Recognition of a Hemerythrin-like Domain by a Nanobody

A site built mainly from helices offers few free backbone groups, so a binder must recognize it largely through side chains. On the hemerythrin-like domain-containing protein of Rubricoccus marinus, those side chains were a mixture of flexible methionines, histidines and charged groups, with a tryptophan-bearing loop alongside. The chemical problem was to cover the nonpolar surface without leaving polar atoms buried and unpaired. All structures and binding effects described here were computed, and none came from measurements.

Target sequence: MRGGMGEDMDTIHALLADHQAIERRVVDRSDGVETWTESDDPEVAARIREHVRQMDARLEDGRPIRRWDPLFAEIFEHADAITMEIEDTERGVRVVETSNDPYVVRLIQQHAHRAVSEFVDRGMDRAHEPTPLPEGY

Starting nanobody: QVQLQESGGGLVQPGGSLRLSCAASGSNVIIYYMGWYRQAPGKQRELVAAISSSGSTNYADSVKGRFTISRDNAKNTVYLQMNSLKPEDTAVYYCTAGDGSTWQFYWGQGTQVTVSS

Structure prediction before any mutation:
Amino acid sequence: MRGGMGEDMDTIHALLADHQAIERRVVDRSDGVETWTESDDPEVAARIREHVRQMDARLEDGRPIRRWDPLFAEIFEHADAITMEIEDTERGVRVVETSNDPYVVRLIQQHAHRAVSEFVDRGMDRAHEPTPLPEGY
Amino acid sequence: QVQLQESGGGLVQPGGSLRLSCAASGSNVIIYYMGWYRQAPGKQRELVAAISSSGSTNYADSVKGRFTISRDNAKNTVYLQMNSLKPEDTAVYYCTAGDGSTWQFYWGQGTQVTVSS
């Protein structure tokens, strides 16, 4: 089935190629994070929605990505403790990620700020760099 | 783990053509994404063309209609046909690929393309 690794990888690569068309806002919560990831380009907006749902499915199924990246490896070890709520917007997606475990909240916030926001800012050049675990984690 | 080998660069006059090739190799390699970026002196590396495992393509506006990306999945090889070359196309061209088994992105060593009379 083509909905597995290959399709998810193609979507990630397309977004990294178009990273300059992506706008992002991150708001920390005491229990997680709320994010908006959006674009004025309808094709980019559609890929953002698709990507977020691909990652939600992987988190639910325990199918990790970027296992070589310390932050991503640790997130997938705690997948059961993460709740993701996804809402489409006209220009992309709003996501609320939460956890009852305060250590997992730190992983969620680190991911939003030090991984995804940096991928949006720097594109492919950032993608090959690891993401550190939160300080003191 | 994944090695990318570019070939086909060189010196060409304006209006000329070049064909770049990039072969990916490594044990248990499944390559889902392949593409070409370029970097001119003093500039940031920029996308030229990319092709997904399903064959969907993406091109920088500056090369649309002049460059064509294609791939041979059996050989894990991507090609960039560059027609109607201009001096502003002068750069080091880098192959890139995404490895499905590790979700790692790789860069080649680069091949120089010089468009000059």
């Amino acid at each position: 089935m083509r909905g597995g690794m290959g399709e998810d990888m193609d979507t990630i690569h397309a977004l990294l190629a178009d990273h300059q068309a992506i706008e992002r806002r991150v708001v920390d919560r005491s229990d997680g994070v709320e994010t908006w990831t959006e674009s004025d380009d309808p094709e980019v907006a559609a890929r953002i929605r698709e990507h977020v749902r691909q990652m939600d499915a992987r988190l639910e199924d325990g199918r990790p990505i970027r296992r070589w990246d310390p932050l991503f490896a640790e997130i997938f070890e705690h997948a059961d403790a993460i709740t993701m709520e996804i809402e489409d917007t006209e220009r992309g997606v709003r996501v609320v990620e939460t956890s009852n475990d305060p250590y997992v909240v730190r992983l969620i916030q680190q991911h939003a700020h030090r991984a995804v926001s940096e991928f949006v800012d720097r594109g492919m050049d950032r993608a090959h760099e690891p993401t550190p675990l939160p300080e003191g984690y | 783990q994944v090695q990318l080998q570019e070939s086909g660069g060189g010196l060409v006059q304006p209006g000329g053509s070049l064909r770049l090739s990039c072969a990916a190799s490594g044990s248990n390699v499944i390559i889902y994404y392949m593409g070409w970026y370029r970097q001119a002196p003093g500039k940031q590396r920029e996308l030229v063309a990319a092709i997904s495992s399903s064959g969907s393509t993406n091109y920088a506006d500056s090369v649309k209609g002049r460059f064509t990306i294609s791939r041979d999945n059996a050989k894990n090889t991507v090609y960039l046909q560059m027609n109607s070359l201009k001096p502003e196309d002068t750069a080091v061209y880098y192959c890139t690929a995404g490895d499905g088994s590790t979700w790692q992105f790789y860069w080649g060593q680069g091949t120089q393309v010089t468009v000059s009379s």

Residues are numbered sequentially along each chain, without an antibody numbering scheme. In the starting model, the nanobody's CDR1 and CDR2 loops lay along the target helix running through Met9, Asp10 and His13. CDR3 reached from that helix to the target's Trp68 loop, while framework residues met the target's Ala17, Met124 and His128. Each step was compared with the parent sequence, meaning the best design up to that point.

Upon S52V + G98E + G100L, the complex was predicted to form far less readily. Ser52 in CDR2 had rested against the target's Asp10, and the two CDR3 glycines had grazed its Met9. The variant had no reliable binding pose. Larger side chains may have crowded the helix or restricted the loop, but no single replacement could be blamed.

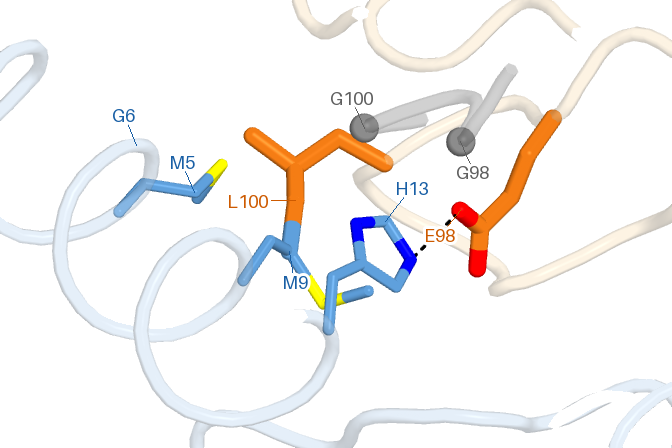
G98E and G100L near the target's Met5, Met9 and His13, with old side chains in gray, new ones in orange and target residues in blue. Each close-up shows one of several predicted models, with close polar atoms joined by dashes; the text counts only contacts that most of the models share.

Once Y32E + G100F + Q104F was introduced, the predicted interaction was severely undermined. Tyr32 in CDR1 had covered the target's Met5, Gly6 and Met9, while in CDR3 Gly100 had skirted the same methionines and Gln104 had leaned on the target's Trp68. No dependable pose emerged. Both steps so far had put bulk at binder position 100, which made it a suspect without isolating its effect.

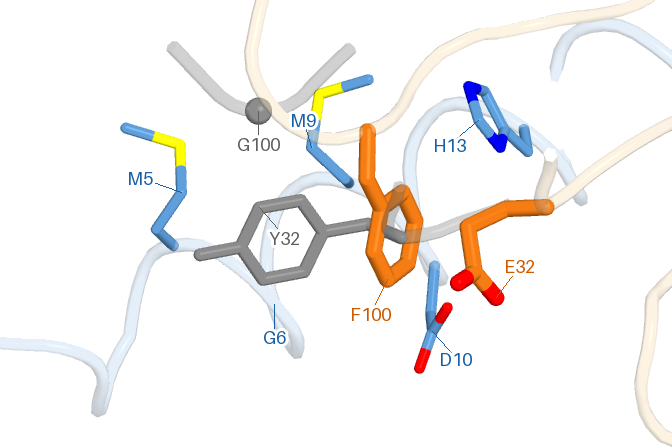
Y32E and G100F beside the target's Met5, Gly6, Met9 and Asp10.

The replacement Y33Q marked a large regression in predicted binding. Tyr33 in CDR1 had lain against the target's His13, and with glutamine the nanobody could not be placed with confidence. Glutamine can form hydrogen bonds, but it lacks the broad, rigid face that probably suited the imidazole ring.

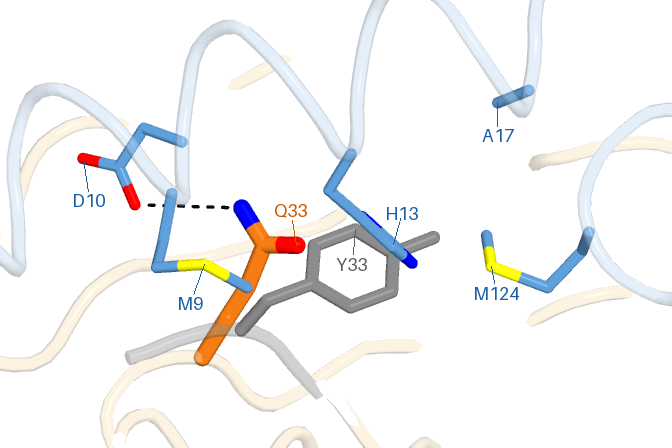
Y33Q with the target's Met9, Asp10 and His13.

Upon S53L, the modelled complex formed more readily. Ser53 in CDR2 had donated a hydrogen bond to the target's Asp10, whereas leucine made no lasting contact. The binder's Trp103 also lost its contacts with the target's Met5 and Arg58 and its backbone hydrogen bond to Trp68. These losses did not explain the gain, though they suggested a shifted pose. The variant became the parent sequence.

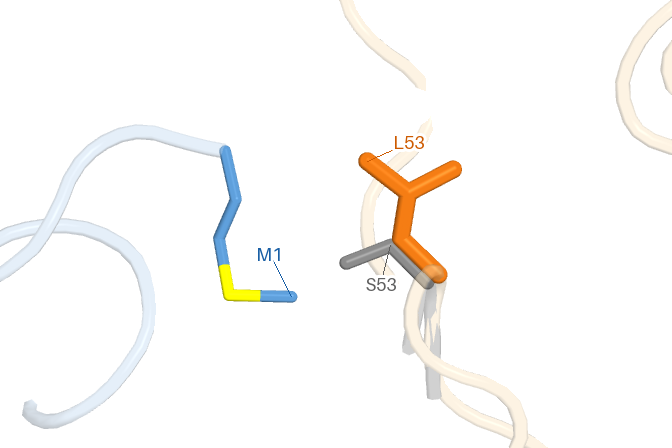
S53L near the target's Met1, with the old binder laid onto the new pose.

With F105M in place, the predicted interaction was greatly weakened. Phe105 in CDR3 had sat among the target's Met9, Leu16, Met124 and His128, and the methionine variant found no convincing pose. Nonpolar character alone was apparently insufficient here, perhaps because a flexible chain could not fill the space as a flat ring did.

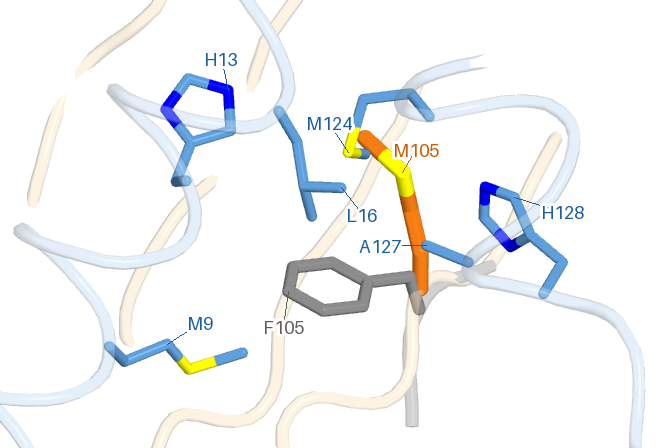
F105M laid onto the earlier pose, among the target's Met9, Leu16, Met124 and His128.

The next step, G98S, gave a predicted improvement on the parent sequence. Where the CDR3 glycine had only brushed the target's Met9, serine formed a hydrogen bond to His13. That histidine gave up the hydrogen bonds it had by then formed with the binder's Tyr33 and Tyr37. The binder's Phe105 exchanged contact with Met9 for His13, its Thr96 reached the target's Met124, and its Trp103 recovered the backbone bond to Trp68. A small hydroxyl group seemed to satisfy the histidine while allowing close packing around it. Ser98 was carried forward.

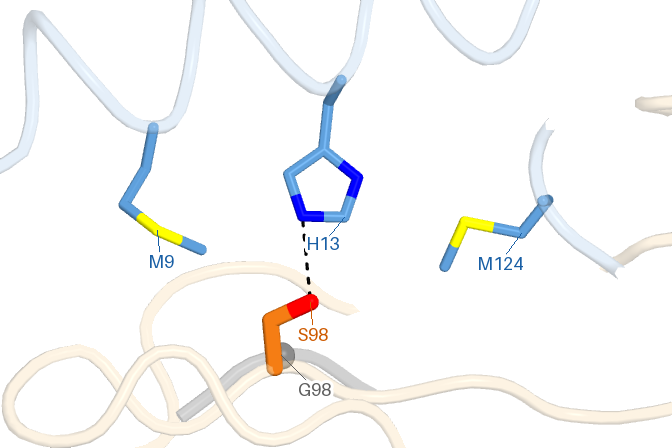
G98S with the target's Met9, His13 and Met124.

Upon Y32D + A50G + Q104R, the complex was predicted to form more readily. The binder's Tyr32 had packed along the target's Gly6, Met9 and Asp10, hydrogen bonding to Asp10 and the Gly6 backbone. Aspartate kept only the Met9 contact and brought a like charge near Asp10. Position 50 in CDR2 had no persistent contact before or after, and Arg104 lay on the target's Trp68 as glutamine had. The binder's Ser98 and Phe105 gained contact with Met9, while its Trp107 lost a hydrogen bond to the target's His128. Arginine against an indole ring can be favorable, but the credit could not be divided. All three replacements entered the parent sequence.

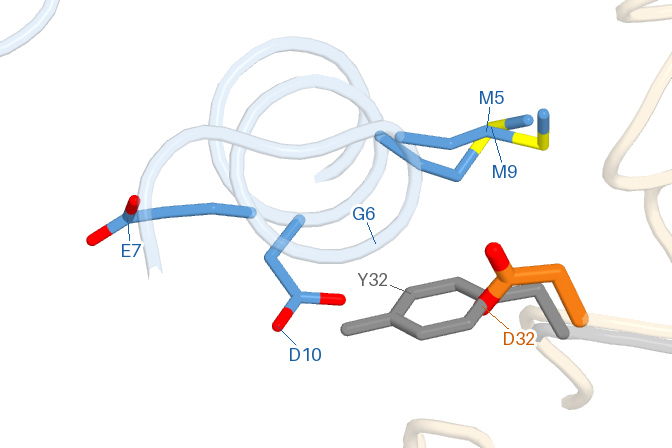
Y32D beside the target's Gly6, Met9 and Asp10.

Once R104V was made, the modelled interaction was sharply undermined. Valine still touched the target's Trp68, and the binder's Asp32 no longer lay close to the target's Asp10, so the contacts offered no obvious cause. A short, branched side chain may have covered the indole less well than the long, flat-ended ones of arginine and glutamine.

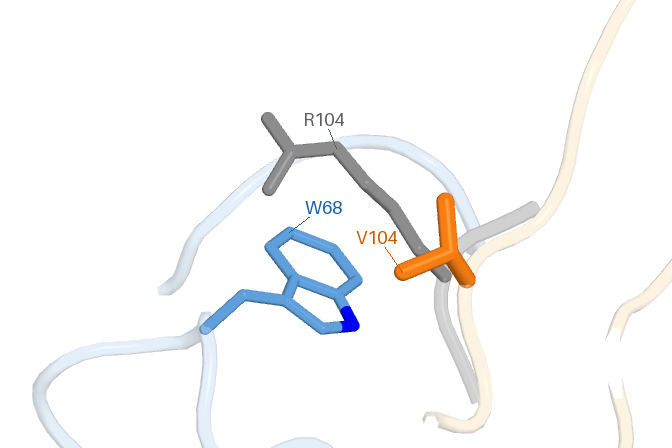
R104V against the target's Trp68.

For S101I, predicted binding was essentially unchanged. Ser101 in CDR3 had made no regular contact, and isoleucine only skimmed the target's Met5. The added nonpolar surface probably remained too exposed to matter, and the parent sequence was retained.

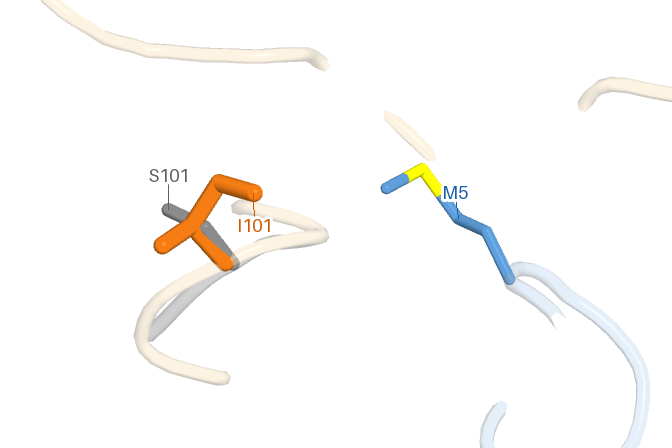
S101I near the target's Met5.

Upon F105Y, the modelled complex formed much less readily. Tyrosine kept most of the phenylalanine's contacts but lost the target's Leu16. Both its backbone and the binder's Trp107 gained hydrogen bonds to the target's His128. However, the binder's Ser98 lost its bond to His13, and its Thr96 left Met124. The extra hydroxyl probably displaced the ring in a largely nonpolar pocket, at a cost that the new bonds did not repay.

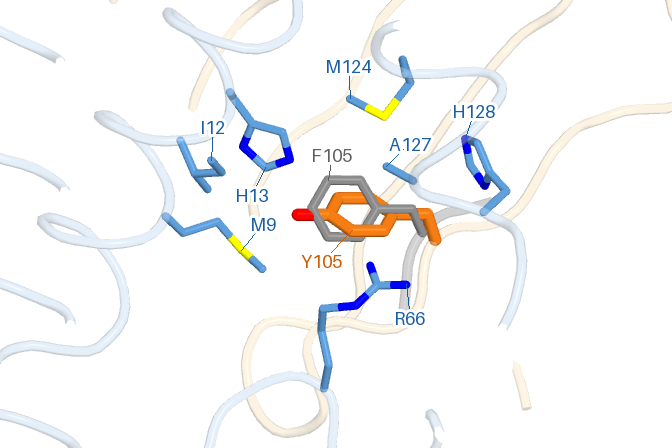
F105Y among the target's Met9, His13, Met124, Ala127 and His128.

Once Y33S was made, the predicted interaction was badly undermined. The binder's tyrosine had still been resting on the target's His13, and the serine variant had no trustworthy pose. Serine retained a hydroxyl but neither the reach nor the ring, which again pointed to aromatic packing.

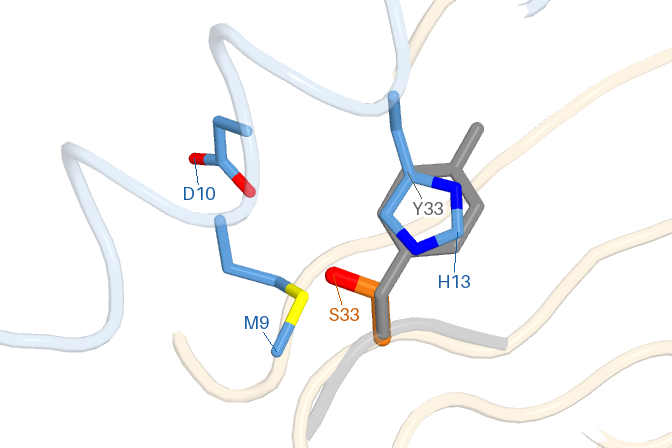
Y33S laid onto the earlier pose, near the target's Met9, Asp10 and His13.

The replacement Y33N was a steep regression in predicted binding. Asparagine offered a small planar amide in place of the ring that met the target's His13, and the pose was again unresolved. Together with glutamine and serine, it suggested that smaller polar groups could not stand in for tyrosine.

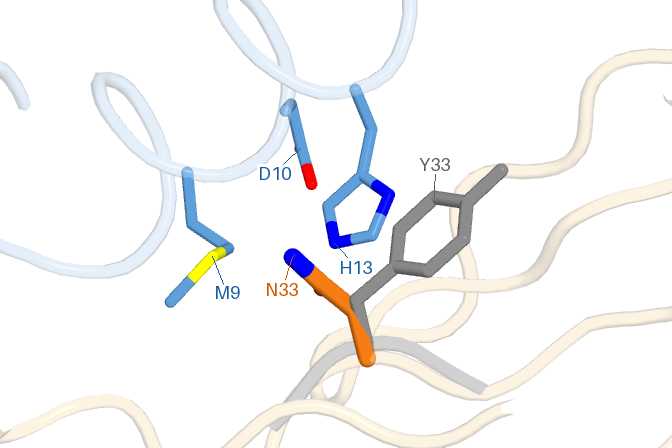
Y33N laid onto the earlier pose, beside the target's Met9, Asp10 and His13.

Upon F105W, the complex was predicted to form far less readily. The indole gained contact with the target's Ile12 and a hydrogen bond to His13, but lost His128. The binder's Thr96 and Ser98 parted from the target's Met124 and Met9, respectively. The larger ring seemed to disturb its neighbors. Since methionine and tyrosine had also fared poorly, the pocket appeared to select for shape as well as nonpolar character.

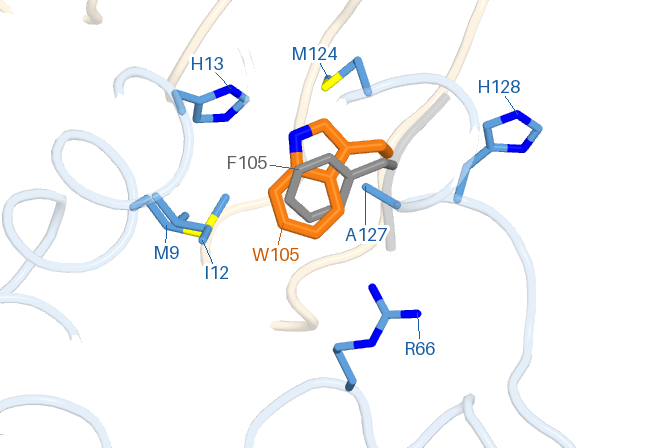
F105W among the target's Met9, Ile12, His13, Met124 and His128.

With D99I + W103S + R104I in CDR3, the computed interaction was drastically weakened. Asp99 had only glanced off the target's Met9, and Arg104 had covered its Trp68. Trp103, however, had lodged among the target's Asp8, Met9, Ile12, Met55, Ile65 and Arg66. No credible pose remained. Removing that indole was a plausible cause, but isoleucine at 104 resembled the unfavorable valine, and the effects could not be separated.

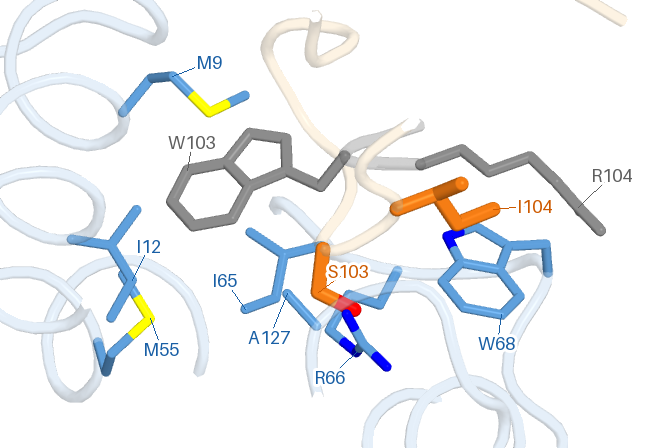
W103S and R104I laid onto the earlier pose, near the target's Ile12, Met55, Ile65, Arg66 and Trp68.

The reversion S98G produced a large predicted regression. It removed the side chain that touched the target's Met9 and hydrogen bonded to His13, and the pose became uncertain. Glycine had supported a pose in earlier designs, so the replacements adopted since may have increased the nanobody's reliance on serine.

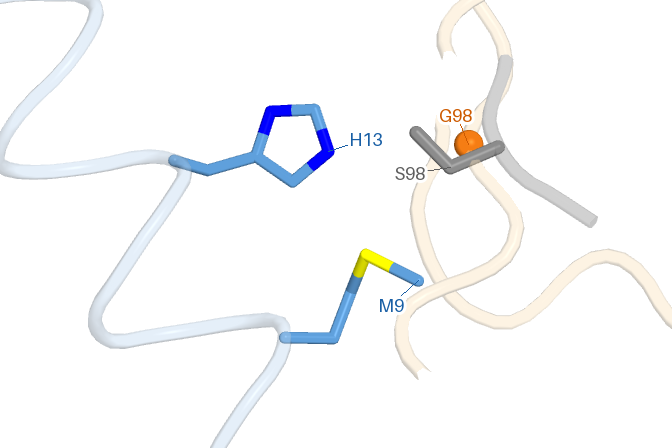
S98G laid onto the earlier pose, with the target's Met9 and His13.

Upon T102G, the modelled complex formed much less readily. Glycine kept this CDR3 position's main-chain hydrogen bond to the target's Arg66 and added a backbone bond to Trp68. Elsewhere, the binder's Ser98 lost contact with Met9, and its Asp32 drew away from the target's Asp10. These changes hardly accounted for so large a decline. Threonine's branched side chain may have helped hold the loop in shape.

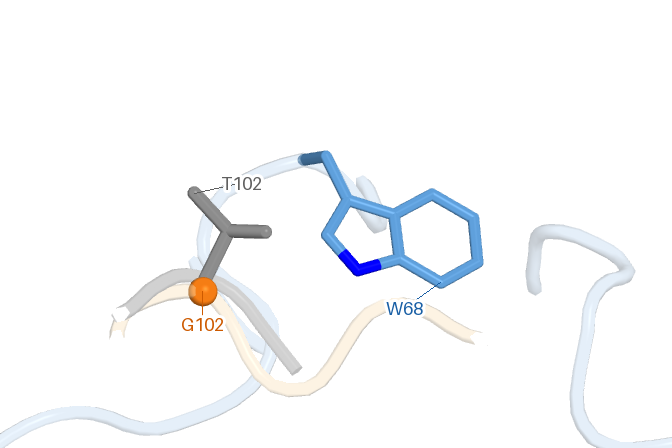
T102G near the target's Trp68.

Once D32E was made, the predicted interaction was preserved at about the level of the parent sequence. Glutamate kept the contact with the target's Met9, reached Gly6 and avoided the close approach to Asp10, while the binder's Trp107 regained its hydrogen bond to His128. Relieving the like-charge pairing brought no evident benefit, which suggested that it had cost little. Asp32 was retained.

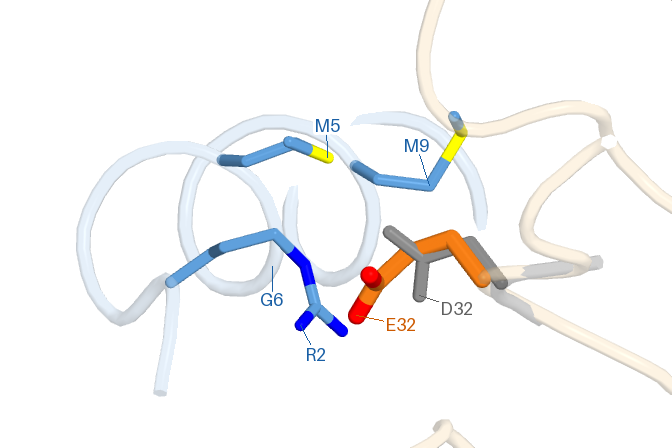
D32E beside the target's Met5, Gly6 and Met9.

The best design overall carried Y32D + A50G + S53L + G98S + Q104R. It had a confidently modelled interface and was predicted to bind far better than the starting nanobody.

Final nanobody: QVQLQESGGGLVQPGGSLRLSCAASGSNVIIDYMGWYRQAPGKQRELVAGISLSGSTNYADSVKGRFTISRDNAKNTVYLQMNSLKPEDTAVYYCTASDGSTWRFYWGQGTQVTVSS

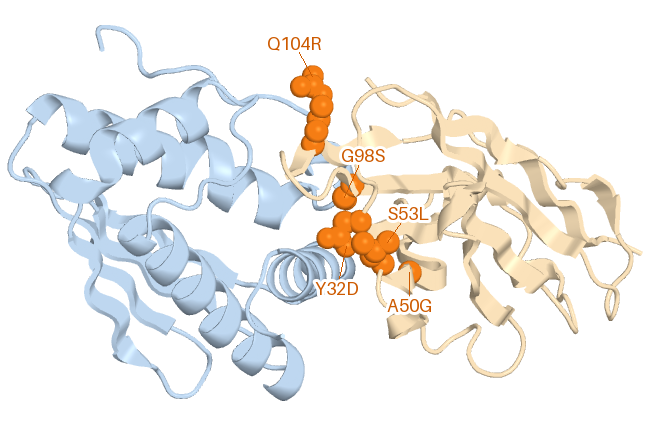
The final complex, with the target in pale blue, the binder in pale orange and side chains that differ from the start as orange spheres.

For this target, the predictions favored a closely fitted set of binder side chains around its Met9 and His13: a tyrosine ring at 33, a small hydrogen-bonding serine at 98, and phenylalanine at 105, reaching across to the target's Leu16 and Met124. Toward the target's Trp68 loop, they favored threonine at 102 and a long side chain such as arginine at 104. Trp103 filled the adjoining hollow, although it was never replaced alone. Framework contacts, also untested, completed the interface. The binder's Tyr37 and Trp107 lay on the target's Met124 and its Leu47 on Ala17, while its Gln44 hydrogen bonded to Gln20 and its Arg45 formed a salt bridge with Asp125.

Binder position 32 accepted either acidic residue, 101 tolerated isoleucine, and 53 favored leucine over serine without a direct contact. The predictions argued against small polar residues at 33, methionine or enlarged rings at 105, valine at 104, glycine at 98 or 102 and, less certainly, bulk at 100. An added hydrogen bond was no assurance of better predicted binding when the surrounding packing was disturbed.